# Editing a minibinder against a bacterial DUF1801 protein

A surface that mixes tyrosine rings with serines, exposed backbone and basic side chains poses a chemical problem: a binder must cover the rings without leaving nearby polar groups cut off from both water and partners. An 85-residue helical minibinder faced such a site on a bacterial DUF1801 domain-containing protein.

Target sequence: MRSEKSRAPEVDAYIAAFPPEVRARLSVVRDLIRSLVPEATEVISYGIPTFDLHGHLVHFAGYARHIGFYPTSSGIEHFRDRLTGYKSARGSVQFSHDEPLPVDLIREIVLFRKTENQDKSSQKQSHSAPQR

Starting binder: DEDELRRRVDDIAEEADQRGSSNFRILREYFRRLKQSDASEPAVERALEEFEAALKRRGASEEDLDYWYLIMEIILFFVLDAREQ

Modelled complex:
Amino acid sequence: MRSEKSRAPEVDAYIAAFPPEVRARLSVVRDLIRSLVPEATEVISYGIPTFDLHGHLVHFAGYARHIGFYPTSSGIEHFRDRLTGYKSARGSVQFSHDEPLPVDLIREIVLFRKTENQDKSSQKQSHSAPQR
Amino acid sequence: DEDELRRRVDDIAEEADQRGSSNFRILREYFRRLKQSDASEPAVERALEEFEAALKRRGASEEDLDYWYLIMEIILFFVLDAREQ
Repeated sequence: MRSEKSRAPEVDAYIAAFPPEVRARLSVVRDLIRSLVPEATEVISYGIPTFDLHGHLVHFAGYARHIGFYPTSSGIEHFRDRLTGYKSARGSVQFSHDEPLPVDLIREIVLFRKTENQDKSSQKQSHSAPQR
Repeated sequence: DEDELRRRVDDIAEEADQRGSSNFRILREYFRRLKQSDASEPAVERALEEFEAALKRRGASEEDLDYWYLIMEIILFFVLDAREQ
């Protein structure tokens, strides 16, 4: 098991810039992802919090009326039937501040993306250099 | 503020350009189209579809397109958030 990656100060700063209620919701999303994927690298990319694990894992952002969650197109497509109650696009979904965060759904999406990235990494490893 | 929104989009475009050398102009043109439209959902959908088609014509892989959906949708949300009231 890899050691947990440190918290990124730039993500701390990003979250701190929001009003308290949005800050709390962003912290819930951040802390959930860190608990599920402690080995992921946390950074700011394209102006928003980002987790990398063998490539882009997920991104998330705060807006005036919602949280934007960006689990890539595969994360959106795989969970499409569970996302019909939310505004979504090809690579993103919106979670209104007027509703509870769907923590169980976010957990499932993040774990799906973690497995996808791990599988791609393992396939490349077994393809290029078999172990003894 | 319009000038602040433009600076944020320029920062995103410059970061994206460090990963793919010709993409800066494409993102700036996409941003200009969003600013000129009412940003209604159908107009936004058409702009995204046109941009996707242009990237595919330039040989973008499916992995590149996932990357571009991220960037285009971040820019879209910044534009829509700025136009809130």

All structures and binding outcomes described here were computed predictions, not measurements. Each step edited the incumbent, the best design so far, and edits were carried forward only when they produced a new incumbent.

## Step 1: I74A and F78Y

The pair I74A and F78Y scored far below the starting design. On binder helix 4, Ile74 had rested against target Ile48 and Tyr70, and Phe78 against target Tyr63. The variant could not be placed reliably, so its contacts were unknown. Alanine may have left a cavity, or the added hydroxyl may have fitted poorly.

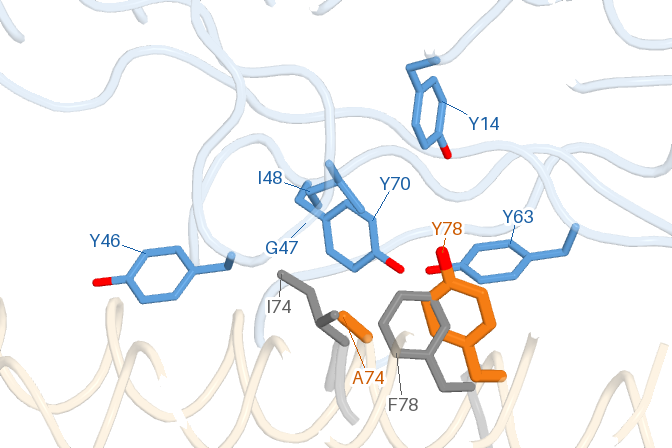
I74A and F78Y near target Ile48, Tyr63 and Tyr70, with old side chains gray, new ones orange and target residues blue. These views use one predicted model apiece and draw its polar contacts as dashes; a bond that most other predictions lack is treated as absent in the text.

## Step 2: Y67Q

Y67Q, on helix 4, was favored by the calculation and gave a new incumbent. Glutamine kept the hydrogen bond to target Tyr46 while giving up the ring contact. Binder Glu15 gained a hydrogen bond to target Ser45, and binder Arg19 met Tyr46. The slimmer side chain perhaps let helix 1 settle closer.

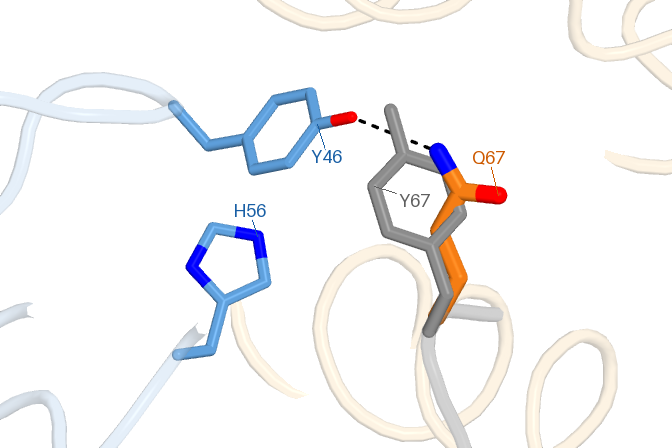
Y67Q beside target Tyr46 and His56.

## Step 3: S40N and E52Y

Together, S40N and E52Y scored above the incumbent and were kept. Binder loop position 40 had no lasting target contact before or after. On helix 3, Tyr52 lay against target Arg90, while the salt bridge to that arginine passed from binder Glu52 to Glu49. Arginine's flat, charged end plausibly suited having both a ring and a carboxylate nearby.

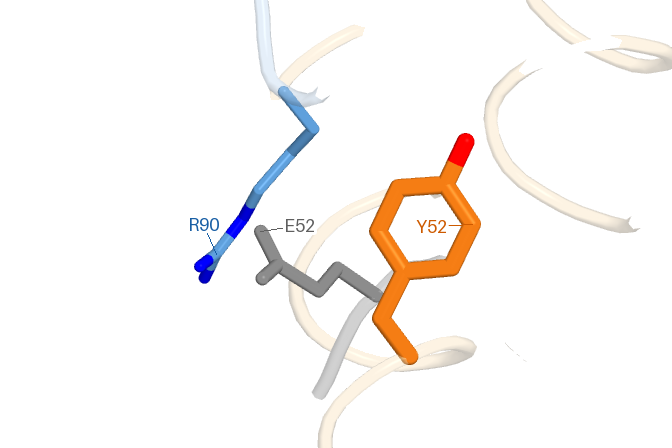
E52Y beside target Arg90.

## Step 4: L70T

L70T was strongly disfavored. From helix 4, Leu70 had reached target Tyr46, His59 and Tyr70; threonine reached only His59. This lone edit suggested that a short, polar side chain could not fill the space among those rings.

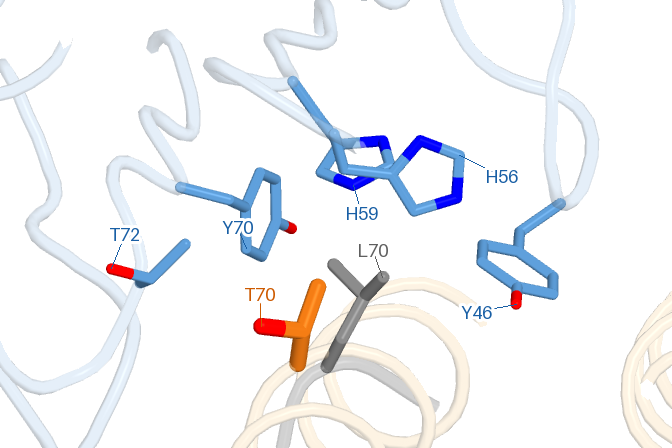
L70T among target Tyr46, His59 and Tyr70.

## Step 5: A16M and F78D

Combining A16M with F78D was expected to hurt binding greatly. On helix 1, Met16 lost alanine's faint contact with target Tyr46. Asp78 only grazed target Tyr63, which phenylalanine had covered. Placing a carboxylate beside that ring may have been costly, though the methionine could also have contributed.

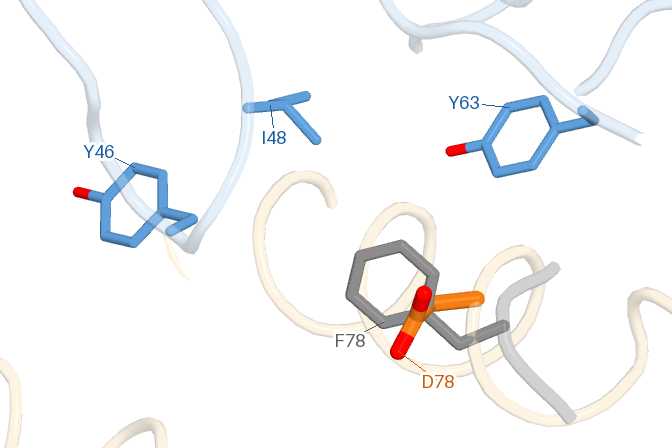
F78D near target Tyr46, Ile48 and Tyr63.

## Step 6: E15S and D81N

With E15S and D81N, the design scored far below the incumbent. Binder Glu15 had touched target Ser45 and Tyr46, hydrogen bonding to the former and to the latter's backbone; serine lost all of this. On helix 4, Asn81 preserved aspartate's contact with target Tyr63 and its bond to the Ala64 backbone. Lost reach at position 15 was the likelier cause.

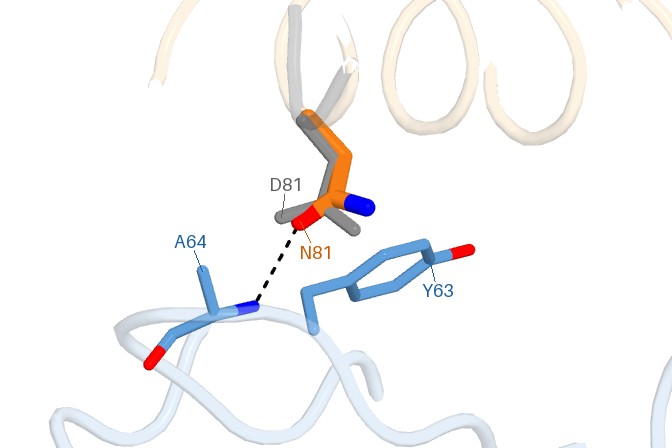
D81N beside target Tyr63 and Ala64.

## Step 7: Y69I and F78L

The helix 4 edits Y69I and F78L were favored, and both joined the incumbent. Ile69 stayed against target Arg90 but lost tyrosine's contact with Ser73, and Leu78 merely brushed target Tyr63. Binder Ser21 gained a hydrogen bond to target Tyr46, though Glu15 lost its bond to Ser45. Binder Lys56 no longer sat near Arg90, possibly easing repulsion. Neither edit could be credited alone.

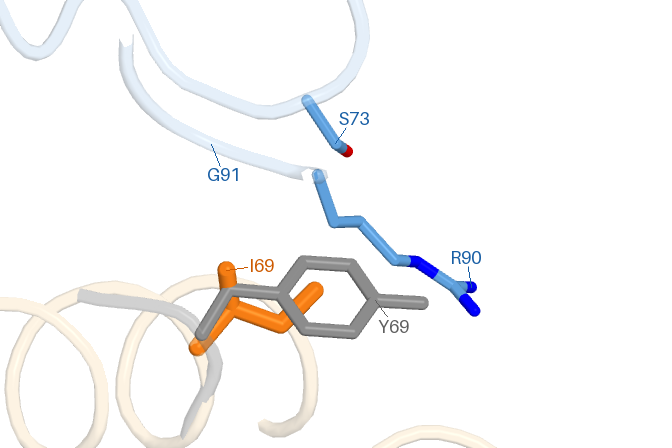
Y69I near target Ser73, Arg90 and Gly91.

## Step 8: R8K and F77L

R8K with F77L scored about level with the incumbent, which stayed. Position 8, on helix 1, made no persistent target contact either way. On helix 4, Leu77 retained phenylalanine's contacts with target Tyr63 and Tyr70 and added Gln94, suggesting that an aromatic ring was dispensable there.

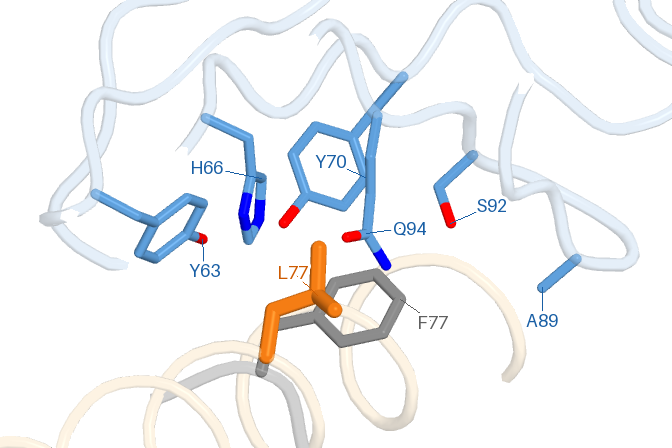
F77L among target Tyr63, Tyr70 and Gln94.

## Step 9: E41W and L70T

Pairing E41W with L70T was heavily disfavored by the calculation. Tryptophan removed a salt bridge from helix 3 to target Lys87 and found no stable partner. Thr70 again lost target Tyr46 and Tyr70. Because L70T had been damaging alone, the cost of losing the salt bridge remained unclear.

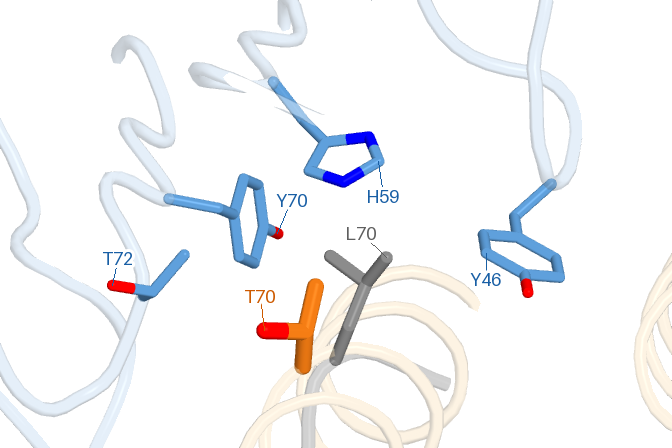
L70T with target Tyr46, His59, Tyr70 and Thr72.

## Step 10: Y52E and E84Q

The variant carrying Y52E and E84Q scored below the incumbent. Binder Glu52 recovered its salt bridge to target Arg90, while position 84 still only skimmed target Arg65. Binder Ala16 and Ser21 lost their contacts with target Tyr46. The result agreed with step 3 in pointing toward tyrosine at 52, although neither step isolated it.

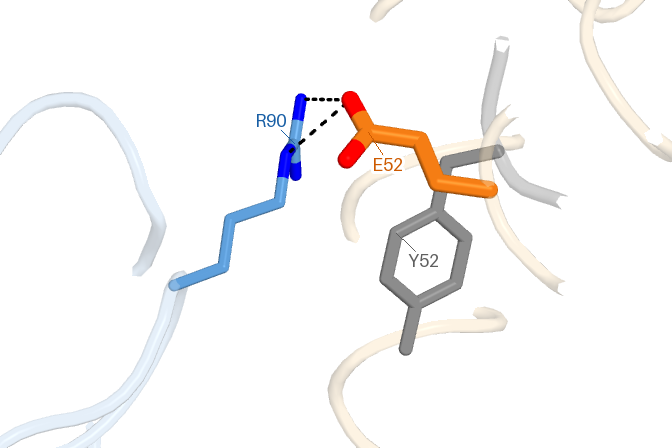
Y52E beside target Arg90.

## Step 11: I12L and E49Q

I12L and E49Q together were expected to hurt considerably. On helix 1, Leu12 still met target Tyr46, but binder Ala16 and Ser21 no longer did. Neutral Gln49 lost the salt bridge to target Arg90, and binder Glu41 lost its own to Lys87. Either lost charge pairing or altered branching at position 12 could have been responsible.

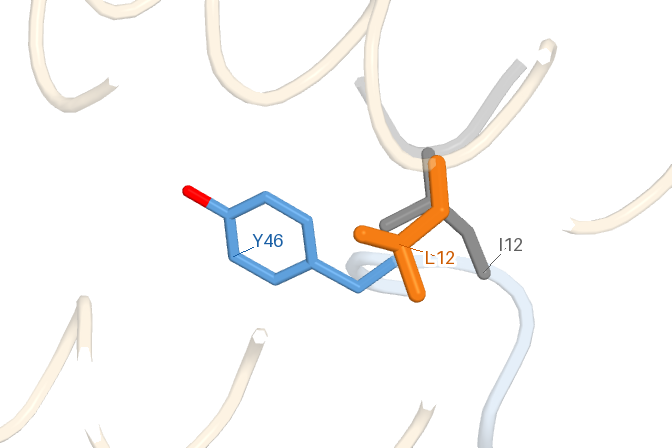
I12L beside target Tyr46.

## Step 12: E15D

E15D made little difference to the calculation and was not adopted. Aspartate gave up contact with target Ser45 but still lay against Tyr46 and bonded to its backbone. Set beside the serine of step 6, this suggested that reaching Tyr46 mattered more than touching Ser45.

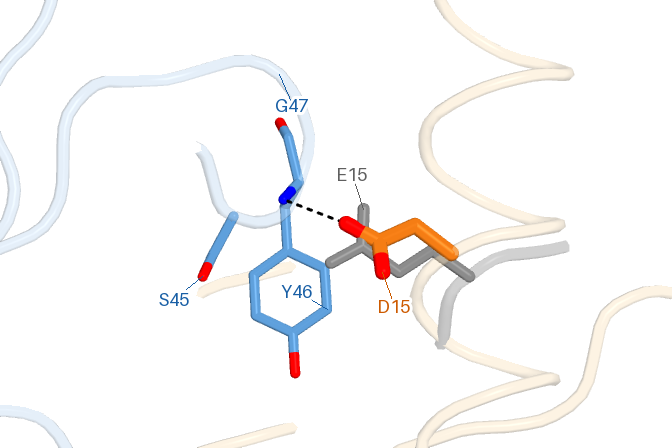
E15D near target Ser45, Tyr46 and Gly47.

## Step 13: A16L and I71F

Introducing A16L and I71F left the design scoring far below the incumbent. Leu16 lost alanine's contact with target Tyr46. On helix 4, Phe71 touched that ring as isoleucine had, but binder Ser21 lost its hydrogen bond to it. Extra bulk at either position may have distorted the fit around this tyrosine.

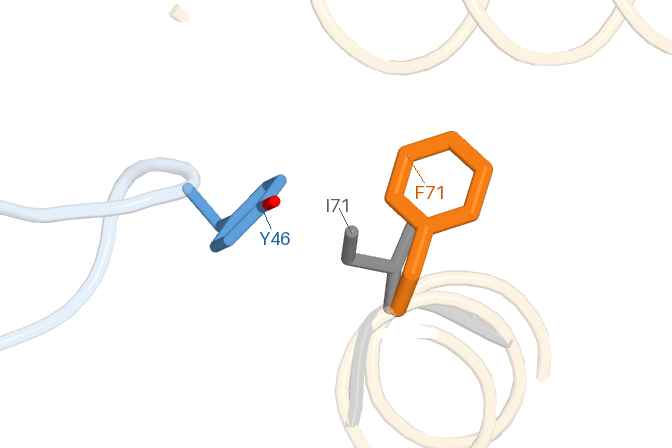
I71F beside target Tyr46.

## Step 14: L65I and F77W

L65I plus F77W roughly tied with the incumbent, so neither was kept. On helix 4, Ile65 gained a glancing contact with target Arg90. Trp77 kept target Tyr63 and Tyr70, reached Lys87 and Gln94, and hydrogen bonded to Ser92. The contacts did not explain why these additions brought no predicted gain.

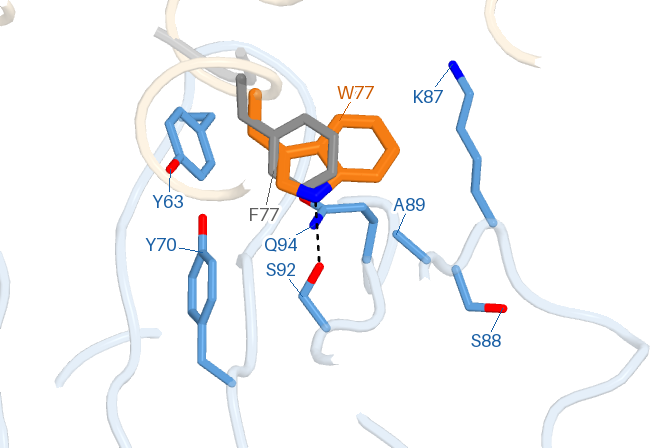
F77W among target Tyr63, Tyr70, Lys87, Ser92 and Gln94.

## Step 15: L78R and E84I

The combination of L78R and E84I was sharply disfavored. Arg78 made fuller contact with target Tyr63 than leucine had, while Ile84 lost a marginal contact with target Arg65. Binder Ile12 parted from target Tyr46, and Glu15 lost its bond to that residue's backbone. A long, charged side chain at 78 may have shifted the binder.

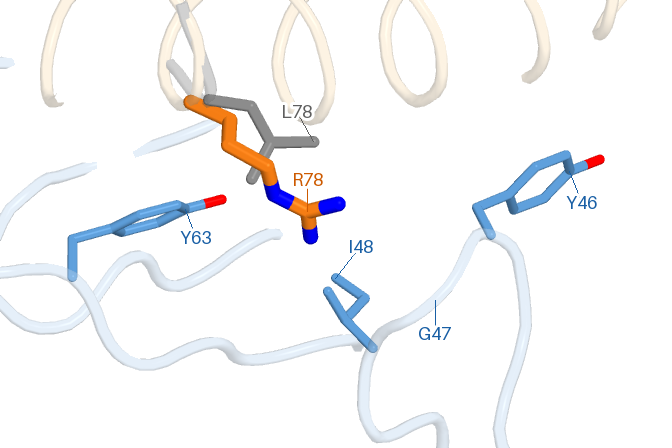
L78R near target Tyr46, Ile48 and Tyr63.

## Step 16: D66E and I71F

D66E with I71F scored far below the incumbent. On helix 4, Glu66 kept aspartate's hydrogen bond to target Ser73 and added another to its backbone. Phe71 remained against target Tyr46, but binder Ala16 and Ser21 again lost hold of it. The resemblance to step 13 implicated phenylalanine, though it was never tried alone.

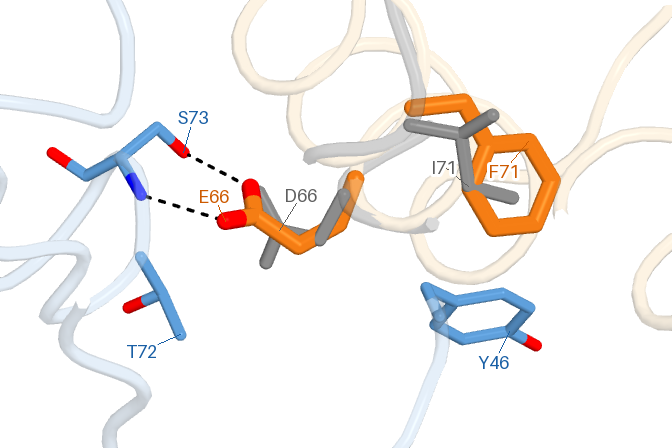
D66E and I71F near target Tyr46, Thr72 and Ser73.

## The resulting design

The best design overall came from step 7 and carried S40N, E52Y, Y67Q, Y69I and F78L. It scored far above the start, and its interface was predicted with confidence.

Final binder: DEDELRRRVDDIAEEADQRGSSNFRILREYFRRLKQSDANEPAVERALEEFYAALKRRGASEEDLDQWILIMEIILFLVLDAREQ

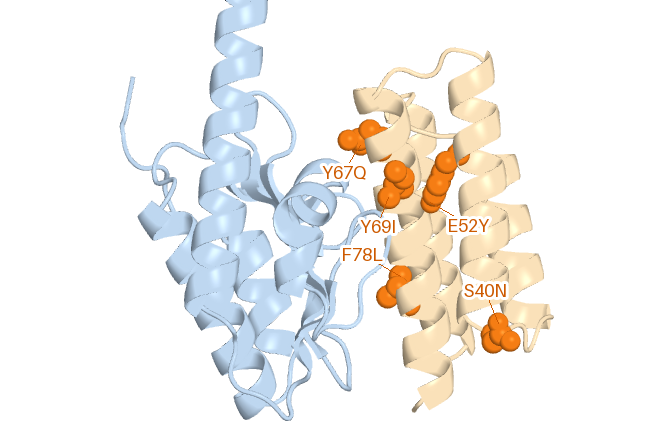
The whole final complex, with the target pale blue, the binder pale orange and side chains that differ from the start as orange spheres.

## What the predictions favored

The calculation favored a close nonpolar fit around target Tyr46, supplied by binder Ile12, Ala16, Leu70 and Ile71, with Ile74 covering target Ile48 and Tyr70. Single edits supported leucine over threonine at 70 and glutamine over tyrosine at 67. Binder position 77 accepted leucine, phenylalanine or tryptophan.

Around this core, favored designs placed an acidic residue at 15 by the target Tyr46 backbone, and Glu49, Tyr52 and Ile69 around target Arg90. Binder Asp66 bonded to target Ser73, and Asp81 to the Ala64 backbone. Binder Glu73, never edited, bonded to the target backbone from Arg90 to Ser92.

Paired edits suggested, less certainly, what to avoid: added bulk at 16 or 71, very short side chains at 15 or 74, a neutralized Glu49, and charged or polar groups at 78. Extra contacts alone were no assurance of better predicted binding.